# Side-chain replacements in an antibody Fv against photosystem II extrinsic protein U

The target was photosystem II extrinsic protein U from Synechococcus sp.

Target sequence: AEIRNKVDDKIAETAGKVDLNNASVRRFQQYPGMYPTLAGKIVVGGPYDQVEDVLKLDLTERQKELFEKYKENFTVTDPEIALNEGFDRINDGQYR

Starting Fv, numbered sequentially along each chain: VH: EVQLVESGGGLVQPGRSLRLSCTASGFKLNKTFMSWVRQAPGKGLEWVAEIEYFRGGYHTEYAESVKGRFTISRDDSKSIVYLQMNSLRTEDTALYYCTRIKFTFLDPAGDFTDYLDVWGKGTTVTVSS VL: DIQMTQSPSSVSASVGDRVTITCRASQSVDDQLNWYQQKPGKAPKLLIYAASKLQSGVPSRFSGSGSGTDFTLTISSLQPEDFASYFCQQSLLLRMTFGGGTKVEME

The two are predicted to dock like this:
């Protein structure tokens, strides 16, 4: 049987853009230079009210340039509820 | 003990379909990122597809060679990952491995890496006239 | 996609020998390169991640080095259980790719 879930619904809502508040960190692999380090900063630093808020993070000049290069591909939607656990989007809290 | 056990392989004619299953034990599937990797006889490894858990949902990605023909899915209540393979071609002949993707942080600032930490024994698919 | 080229495709060696395997990426993968060991009839097993970091339980005779496009896996003193095939794999870009493999055989 086909499995449909909240992430698939979020993807449909965003018209193919990467949702900075809900997409997995691996979605940034399609943008050269962003994975893994800038992607990790973005995911850990969320959630965001607007795409431009990523620039408020402690980013290097190179990382700011990379984000600006690709920002037309990004969007934000309301974060999935109640899981303000920050790190689940990367390794389900297994950082050591 | 963490295990992945694949099943569903077999001999089929080109153009036909097969569904592979991967049964996970020793961990909760719903918190993991999973993939399929195949190995043609006497050849190297080729990534096929991945399915990513995220907060009660999934995202999928495919190798270009199988996109549109293969579908990865999962049933977390049964701890099973599936690979539906349609329109099979002779070049799809391979041993298919189910794998788990592990992410590990390299520092507290959020730098990290990933790798395939658990592999099943594989299930053989032979596509031949 | 990033092409991963391994060399040599095979090497004959004796127990105690130093074995060096190389992996070249068609474009920089930074340090996002993993090494796997595959014994005949078995699934691959992770040895090295992030170019140089040794996975838990892997003997210290295995080491990895390199960054960017050129990487090496070294076995400092080959043991009987090390006769196997070795694969590099990049995880930097979407659609991970593997090298063609290097078979380490008994001379």
């Amino acid at each position: 049987a086909e499995i449909r879930n909240k992430v698939d619904d979020k993807i449909a809502e965003t018209a193919g853009k990467v949702d900075l508040n809900n997409a997995s960190v691996r979605r940034f692999q399609q943008y050269p230079g962003m994975y893994p380090t800038l992607a990790g900063k973005i995911v850990v630093g969320g959630p965001y009210d607007q795409v431009e808020d990523v620039l408020k993070l402690d980013l290097t000049e190179r990382q700011k340039e990379l984000f600006e290069k690709y920002k037309e591909n990004f969007t934000v939607t309301d974060p999935e509820i109640a899981l303000n656990e920050g790190f689940d989007r990367i390794n389900d809290g297994q950082y050591r | 003990e963490v295990q992945l056990v694949e099943s569903g392989g077999g001999l089929v004619q080109p153009g036909r379909s097969l569904r592979l299953s991967c049964t996970a034990s020793g961990f909760k599937l719903n918190k993991t990122f999973m993939s399929w990797v195949r190995q043609a006889p006497g050849k190297g490894l080729e990534w096929v597809a991945e399915i990513e858990y995220f907060r009660g949902g999934y995202h999928t990605e495919y190798a270009e060679s199988v996109k549109g023909r293969f579908t990865i899915s999962r049933d977390d209540s049964k701890s099973i990952v599936y690979l539906q393979m349609n329109s099979l071609r002779t070049e799809d002949t391979a041993l298919y491995y189910c794998t788990r993707i592990k992410f590990t942080f390299l520092d507290p600032a959020g730098d990290f890496t990933d790798y395939l930490d658990v592999w099943g024994k594989g299930t053989t698919v032979t596509v031949s006239s | 996609d990033i092409q991963m080229t391994q060399s040599p495709s095979s090497v004959s060696a004796s127990v105690g020998d130093r074995v060096t395997i190389t992996c070249r990426a068609s474009q920089s993968v930074d340090d996002q390169l993993n090494w796997y060991q595959q014994k005949p009839g078995k699934a691959p097993k992770l040895l090295i991640y992030a170019a140089s970091k040794l996975q838990s339980g892997v003997p210290s005779r295995f080491s990895g080095s390199g960054s960017g496009t050129d990487f090496t896996l070294t076995i400092s003193s080959l043991q009987p259980e090390d006769f196997a095939s070795y694969f590099c794999q990049q995880s930097l870009l979407l659609r991970m790719t593997f090298g063609g493999g290097t078979k380490v055989e008994m001379e």

All structures and effects described here were predicted rather than measured, and real binding may differ.

## Heavy T32Y, F54H and R55K

Heavy T32Y, F54H and R55K together gave a better predicted binder. In CDR-H1, Tyr32 lay against target Asn91, where threonine had lacked a steady partner. In CDR-H2, His54 gave up phenylalanine's contacts with target Val7 and Asn22, while Lys55 touched target Ile81 without arginine's hydrogen bonds to the backbone. Heavy Tyr53 gained hydrogen bonds to the backbone of target Asp88 and Arg89. No replacement could be credited individually, and all three entered the parent sequence.

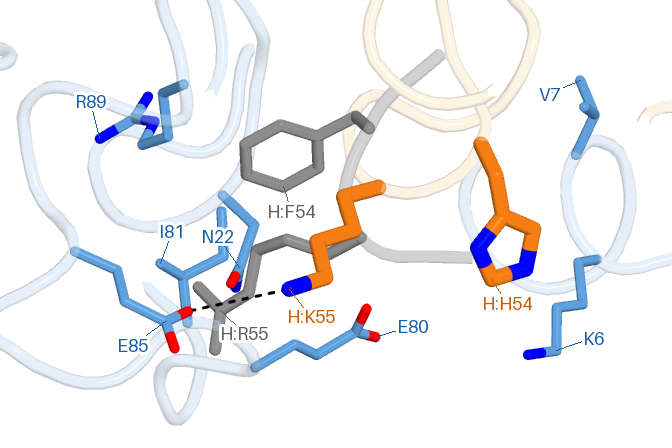
Heavy R55K and F54H near target Val7, Asn22, Glu80 and Ile81, with old side chains gray, new ones orange and target residues blue. Dashes in these pictures mark polar contacts in a single prediction; the text follows the consensus of the predictions, so the two can differ.

## Heavy T113V

Predicted affinity was higher with heavy T113V, which was carried forward. This CDR-H3 threonine had made no steady contact, and valine, with a methyl in place of the hydroxyl, only grazed target Tyr35. The benefit may have been indirect: the Fv shifted, and heavy Glu52 formed a salt bridge with target Arg27, although Tyr53 lost its recently gained hydrogen bonds.

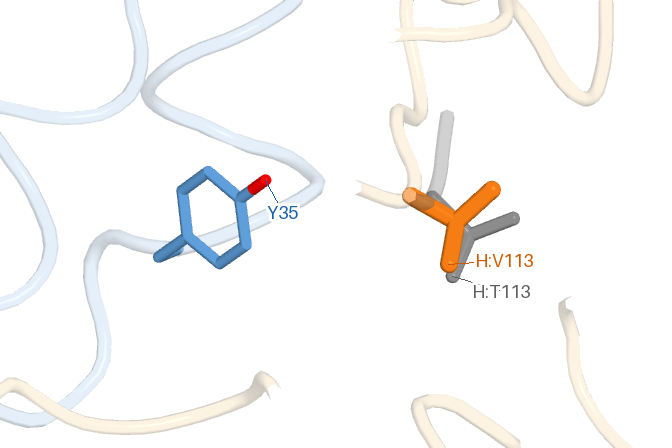
Heavy T113V beside target Tyr35.

## Heavy T104K and G110V

Pairing heavy T104K with G110V left predicted affinity about the same, and neither was kept. Lys104 brushed target Asp92, and Val110 packed against target Thr37, Gly40 and Lys41, on a helix that glycine had only skimmed. Heavy Asp111 lost its hydrogen bond to target Thr37, perhaps cancelling the added packing.

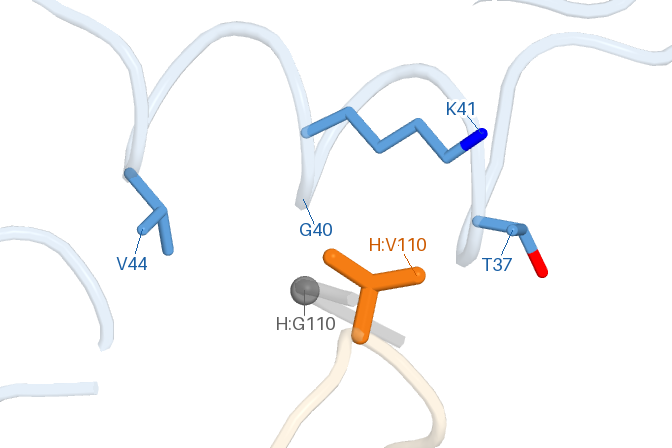
Heavy G110V with target Thr37, Gly40, Lys41 and Val44.

## Heavy F105Y

The heavy F105Y variant was a comparable predicted binder and was set aside. Both rings rested on target Ile90, but tyrosine exchanged target Val44 for the more polar Gln94 and Tyr95, apparently an even trade.

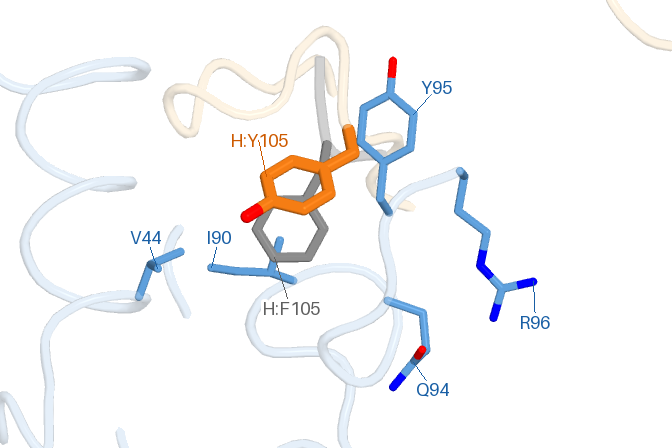
Heavy F105Y among target Val44, Ile90, Gln94 and Tyr95.

## Heavy Y58I, F105Y and G110V

Combining heavy Y58I, F105Y and G110V produced a far poorer predicted binder, which was dropped. The complex was too uncertain for its contacts to be read. Because the latter two replacements had been tolerated in separate variants, suspicion fell on removing Tyr58, which had covered target Ile11, though the combination itself could have been responsible.

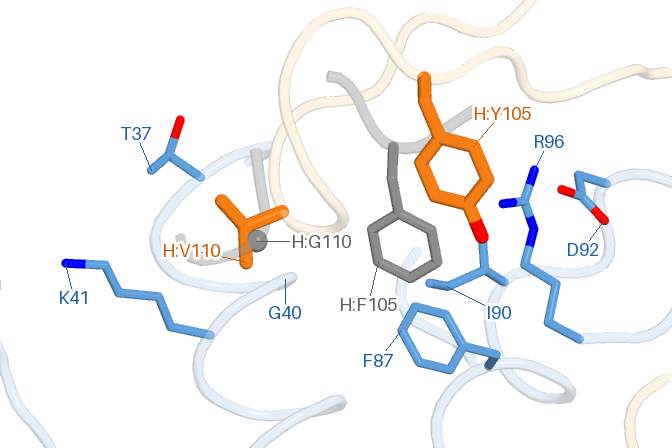
Heavy F105Y and G110V with target Thr37, Lys41, Phe87 and Ile90.

## Heavy K31N and light L93A

With heavy K31N and light L93A, predicted affinity hardly moved, and the parent sequence stood. Heavy residue 31 traded a glancing contact with target Asp88 for one with Asn91. The backbone of light Ala93, in CDR-L3, hydrogen-bonded to target Gln29, while heavy Phe33 and Glu52 lost packing against target Ser24.

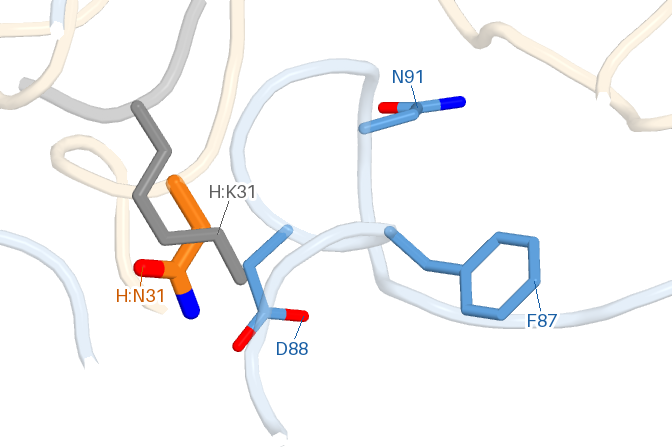
Heavy K31N near target Phe87, Asp88 and Asn91.

## Heavy Y32K, H59Q, I101D and F112W

Predicted affinity was lower for the variant carrying heavy Y32K, H59Q, I101D and F112W, so none was retained. Where the old residues had offered only packing, Lys32 and Asp101 formed salt bridges with target Asp88 and Arg26, respectively, and Gln59 hydrogen-bonded to target Arg27. Trp112 left target Val25 and spread across the helix from Pro36 to Val44. These gains did not explain the result, but the accompanying shift, which broke hydrogen bonds from heavy Glu52 and Tyr53 to the target backbone, may have contributed.

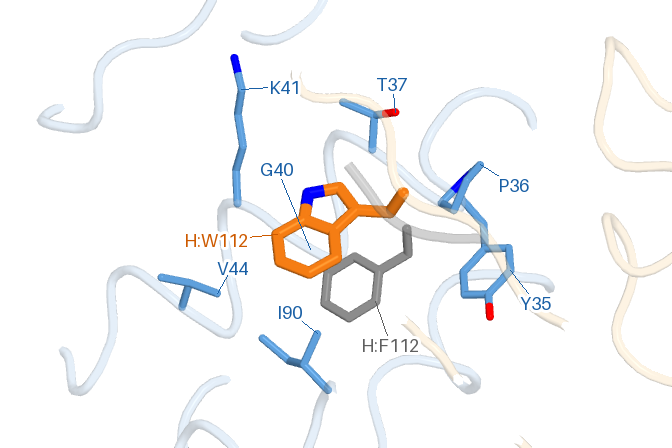
Heavy F112W with target Pro36, Thr37, Gly40, Val44 and Ile90.

## Light L93A

On its own, light L93A made a poorer predicted binder and was discarded. Leucine had scarcely reached target Gln29, whereas alanine again bonded to it through the backbone. As the Fv moved, heavy Glu52 lost packing against target Ser24 and Arg27. Similar changes had accompanied the neutral pairing with heavy K31N, so the contacts gave no clear explanation.

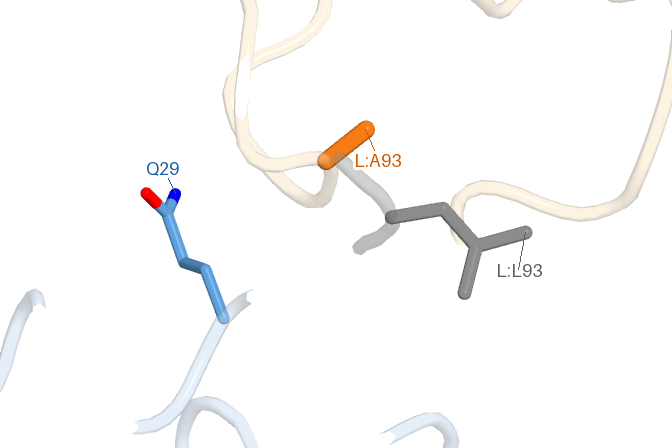
Light L93A beside target Gln29.

## Heavy Y53N

Heavy Y53N made little difference to predicted affinity and was not adopted. Tyrosine had hydrogen-bonded to the backbone of target Asn22 and Ser24, while the shorter asparagine merely brushed target Asp92 and Gln94. New contacts in the shifted complex, including a salt bridge from heavy Arg19 to target Glu2, may have compensated.

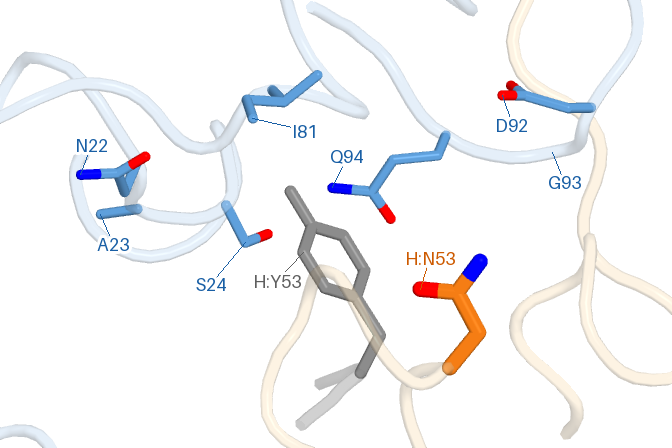
Heavy Y53N with target Asn22, Ser24, Asp92 and Gln94.

## Heavy K55H and F103T

A poorer predicted binder resulted from heavy K55H with F103T, leaving the parent sequence in place. His55 stayed against target Glu80 and added a hydrogen bond to it. In CDR-H3, Phe103 had covered target Val25 and Arg26, but Thr103 met target Ile90 and Asn91 instead. Losing the ring's broad nonpolar surface was a plausible cost, although neither replacement was tested alone.

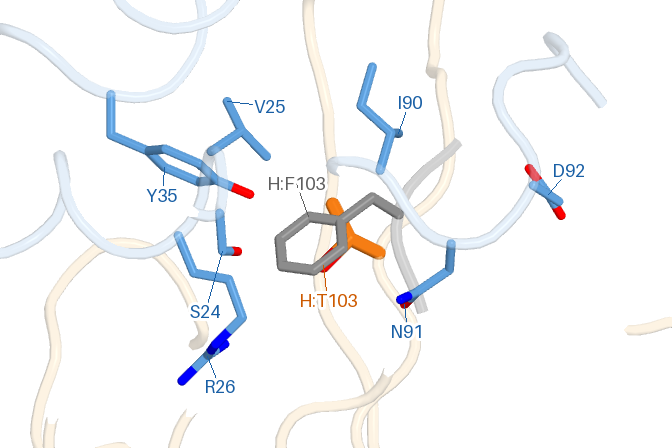
Heavy F103T among target Val25, Arg26, Ile90 and Asn91.

## Heavy A109D

After heavy A109D, predicted affinity was essentially unchanged, and alanine stayed. It had skimmed target Gly40 and Lys41, and aspartate likewise only grazed Lys41. The opposite charges formed no salt bridge, which probably limited any benefit.

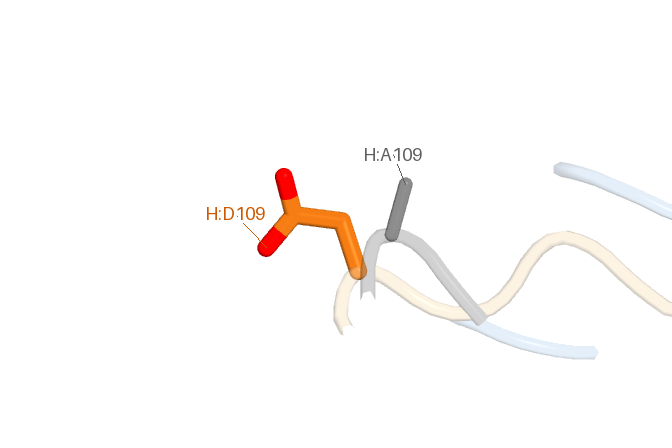
Heavy A109D, with no target residue near enough to be drawn.

## Heavy H54L, A109D and G110T with light L93H

Heavy H54L, A109D and G110T with light L93H yielded a similar predicted binder, which was not pursued. Three previously little-engaged heavy positions found partners: Leu54 met target Asn22, Ala23 and Arg89, Asp109 met target Phe87, and Thr110 met target Gly40, Lys41 and Val44. Light His93 remained peripheral. Heavy Glu52 lost contacts with target Ser24 and Arg27, possibly offsetting the gains.

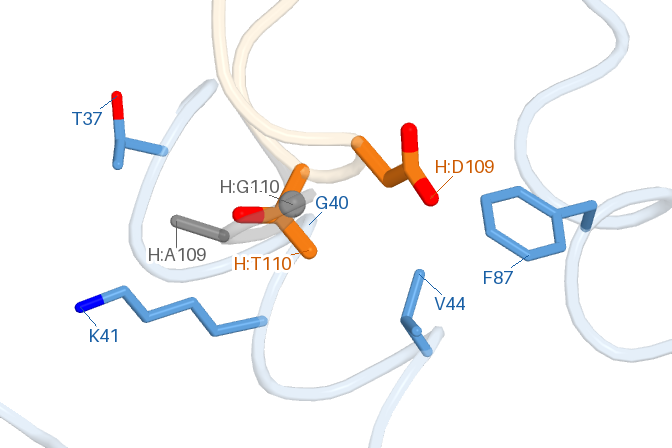
Heavy G110T and A109D near target Gly40, Lys41, Val44 and Phe87.

## Heavy F33I, F103V and D111K with light L93G

Predicted affinity was lower with heavy F33I, F103V and D111K plus light L93G, and the variant was abandoned. Heavy Ile33 kept target Arg26 but exchanged Ser24 for Asn91. Heavy Lys111 lost aspartate's hydrogen bonds to target Thr37, and light Gly93 stayed marginal. Heavy Val103, like threonine before it, left target Val25 and Arg26, again suggesting that the ring mattered.

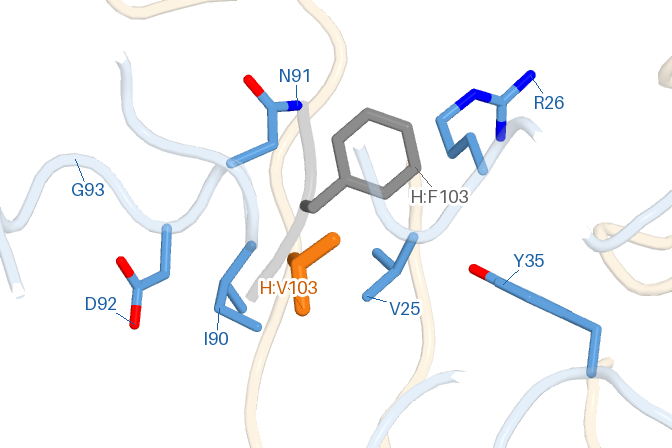
Heavy F103V with target Val25, Arg26, Ile90 and Asn91.

## Heavy E50Q, I101R and V113M

The variant with heavy E50Q, I101R and V113M had far lower predicted affinity and was rejected. It could not be placed reliably on the target. In the parent sequence, framework Glu50 had formed a salt bridge with target Arg26, and Ile101 had lain against the same arginine. Removing the acid while adding a positive charge probably made this site repulsive, though a contribution from Met113 could not be excluded.

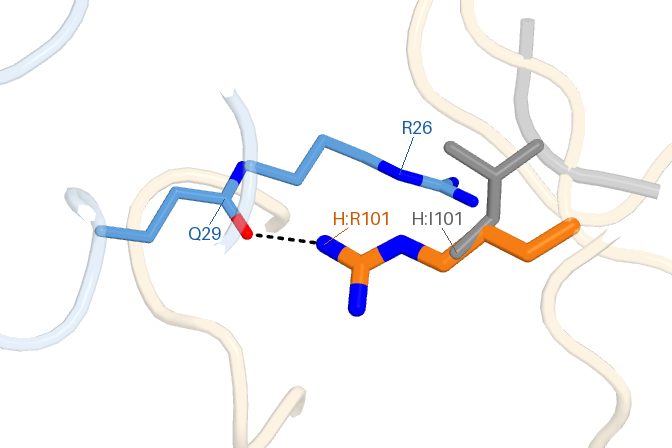
Heavy I101R with target Arg26 and Gln29.

## Heavy F105Q and F112G

Heavy F105Q and F112G gave a better predicted binder, which became the parent sequence. Gln105 retained target Ile90 but lost Val44, and Gly112 surrendered target Val25 and Gly40 for a faint contact with Pro36. Removing bulk may have let CDR-H3 settle differently, since heavy Phe103 now reached target Tyr35 and Pro36, and heavy Ala109 made a main-chain hydrogen bond with target Lys41.

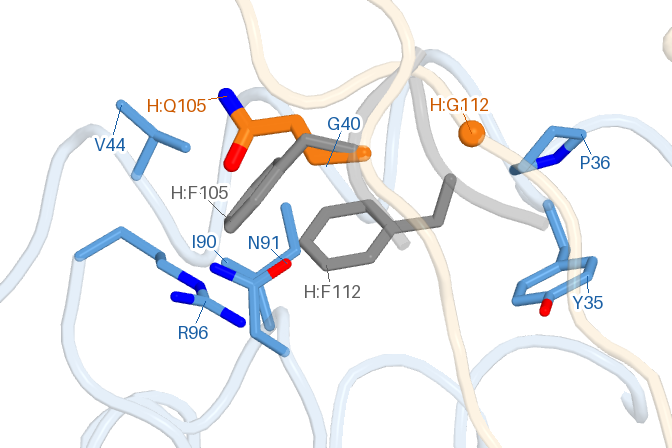
Heavy F105Q and F112G near target Pro36, Gly40, Val44 and Ile90.

## Heavy F33D, Q105Y and D111K with light L93A

With heavy F33D, Q105Y and D111K plus light L93A, predicted affinity was higher, and all four were kept. Heavy Asp33 turned phenylalanine's packing into a hydrogen bond with target Ser24 and a salt bridge with Arg26. Heavy Tyr105 left target Ile90 for Val44, Phe87 and Tyr95. Heavy Lys111 lay along target Pro36 and Thr37 without aspartate's hydrogen bond, and light Ala93 just grazed target Gln29. The new charge pair and aromatic packing were plausible contributors, but neither was isolated.

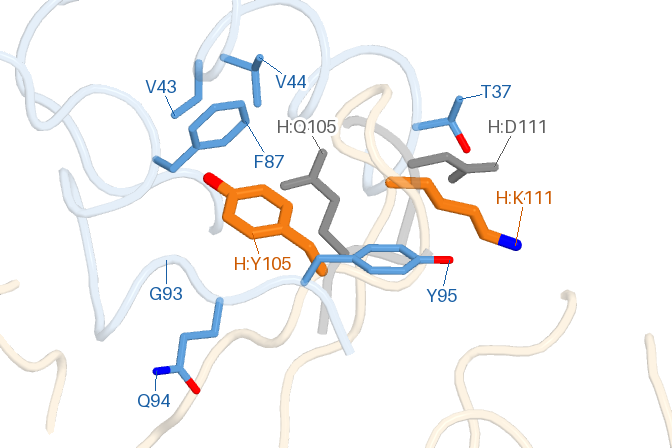
Heavy Q105Y and D111K with target Thr37, Val44, Phe87 and Tyr95.

## The resulting design and the target's preferences

This last variant was the best overall, a far better predicted binder than the starting Fv, with an interface modelled at moderate confidence.

Final sequence: VH: EVQLVESGGGLVQPGRSLRLSCTASGFKLNKYDMSWVRQAPGKGLEWVAEIEYHKGGYHTEYAESVKGRFTISRDDSKSIVYLQMNSLRTEDTALYYCTRIKFTYLDPAGKGVDYLDVWGKGTTVTVSS VL: DIQMTQSPSSVSASVGDRVTITCRASQSVDDQLNWYQQKPGKAPKLLIYAASKLQSGVPSRFSGSGSGTDFTLTISSLQPEDFASYFCQQSLALRMTFGGGTKVEME

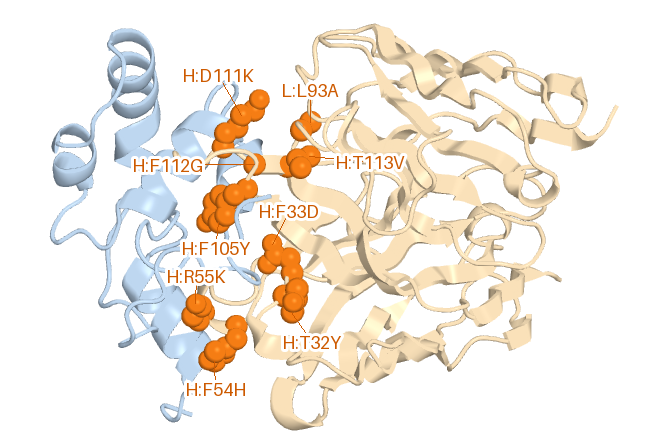
The final complex, with the target pale blue, the binder pale orange and side chains differing from the start as orange spheres.

The predictions favored acidic side chains around target Arg26 and Arg27. Heavy Asp33, Glu50 and Asp114 paired with the first, and heavy Glu52 with the second. Exchanging negative for positive charge there appeared best avoided, although a variant with a further acid at heavy 101 also fared worse.

Aromatic residues carried much of the remaining interface: heavy Phe103 against target Val25 and Tyr35, heavy Tyr58 against the helix bearing target Val7 and Ile11, and heavy Tyr105 against target Val44, Phe87 and Tyr95. Every variant lacking the ring at heavy 58 or 103 had lower predicted affinity, always alongside other replacements, whereas heavy 53 and 105 were more tolerant. Light Gln32, Ser91 and Leu94 added contacts with target Pro36, Gln29 and Gln30.

Elsewhere in CDR-H3, the predictions favored valine at heavy 113 and accommodated glycine at heavy 112. Variants with larger side chains at heavy 109, 110 or 112 brought no predicted advantage, and their new contacts generally came at the expense of existing ones.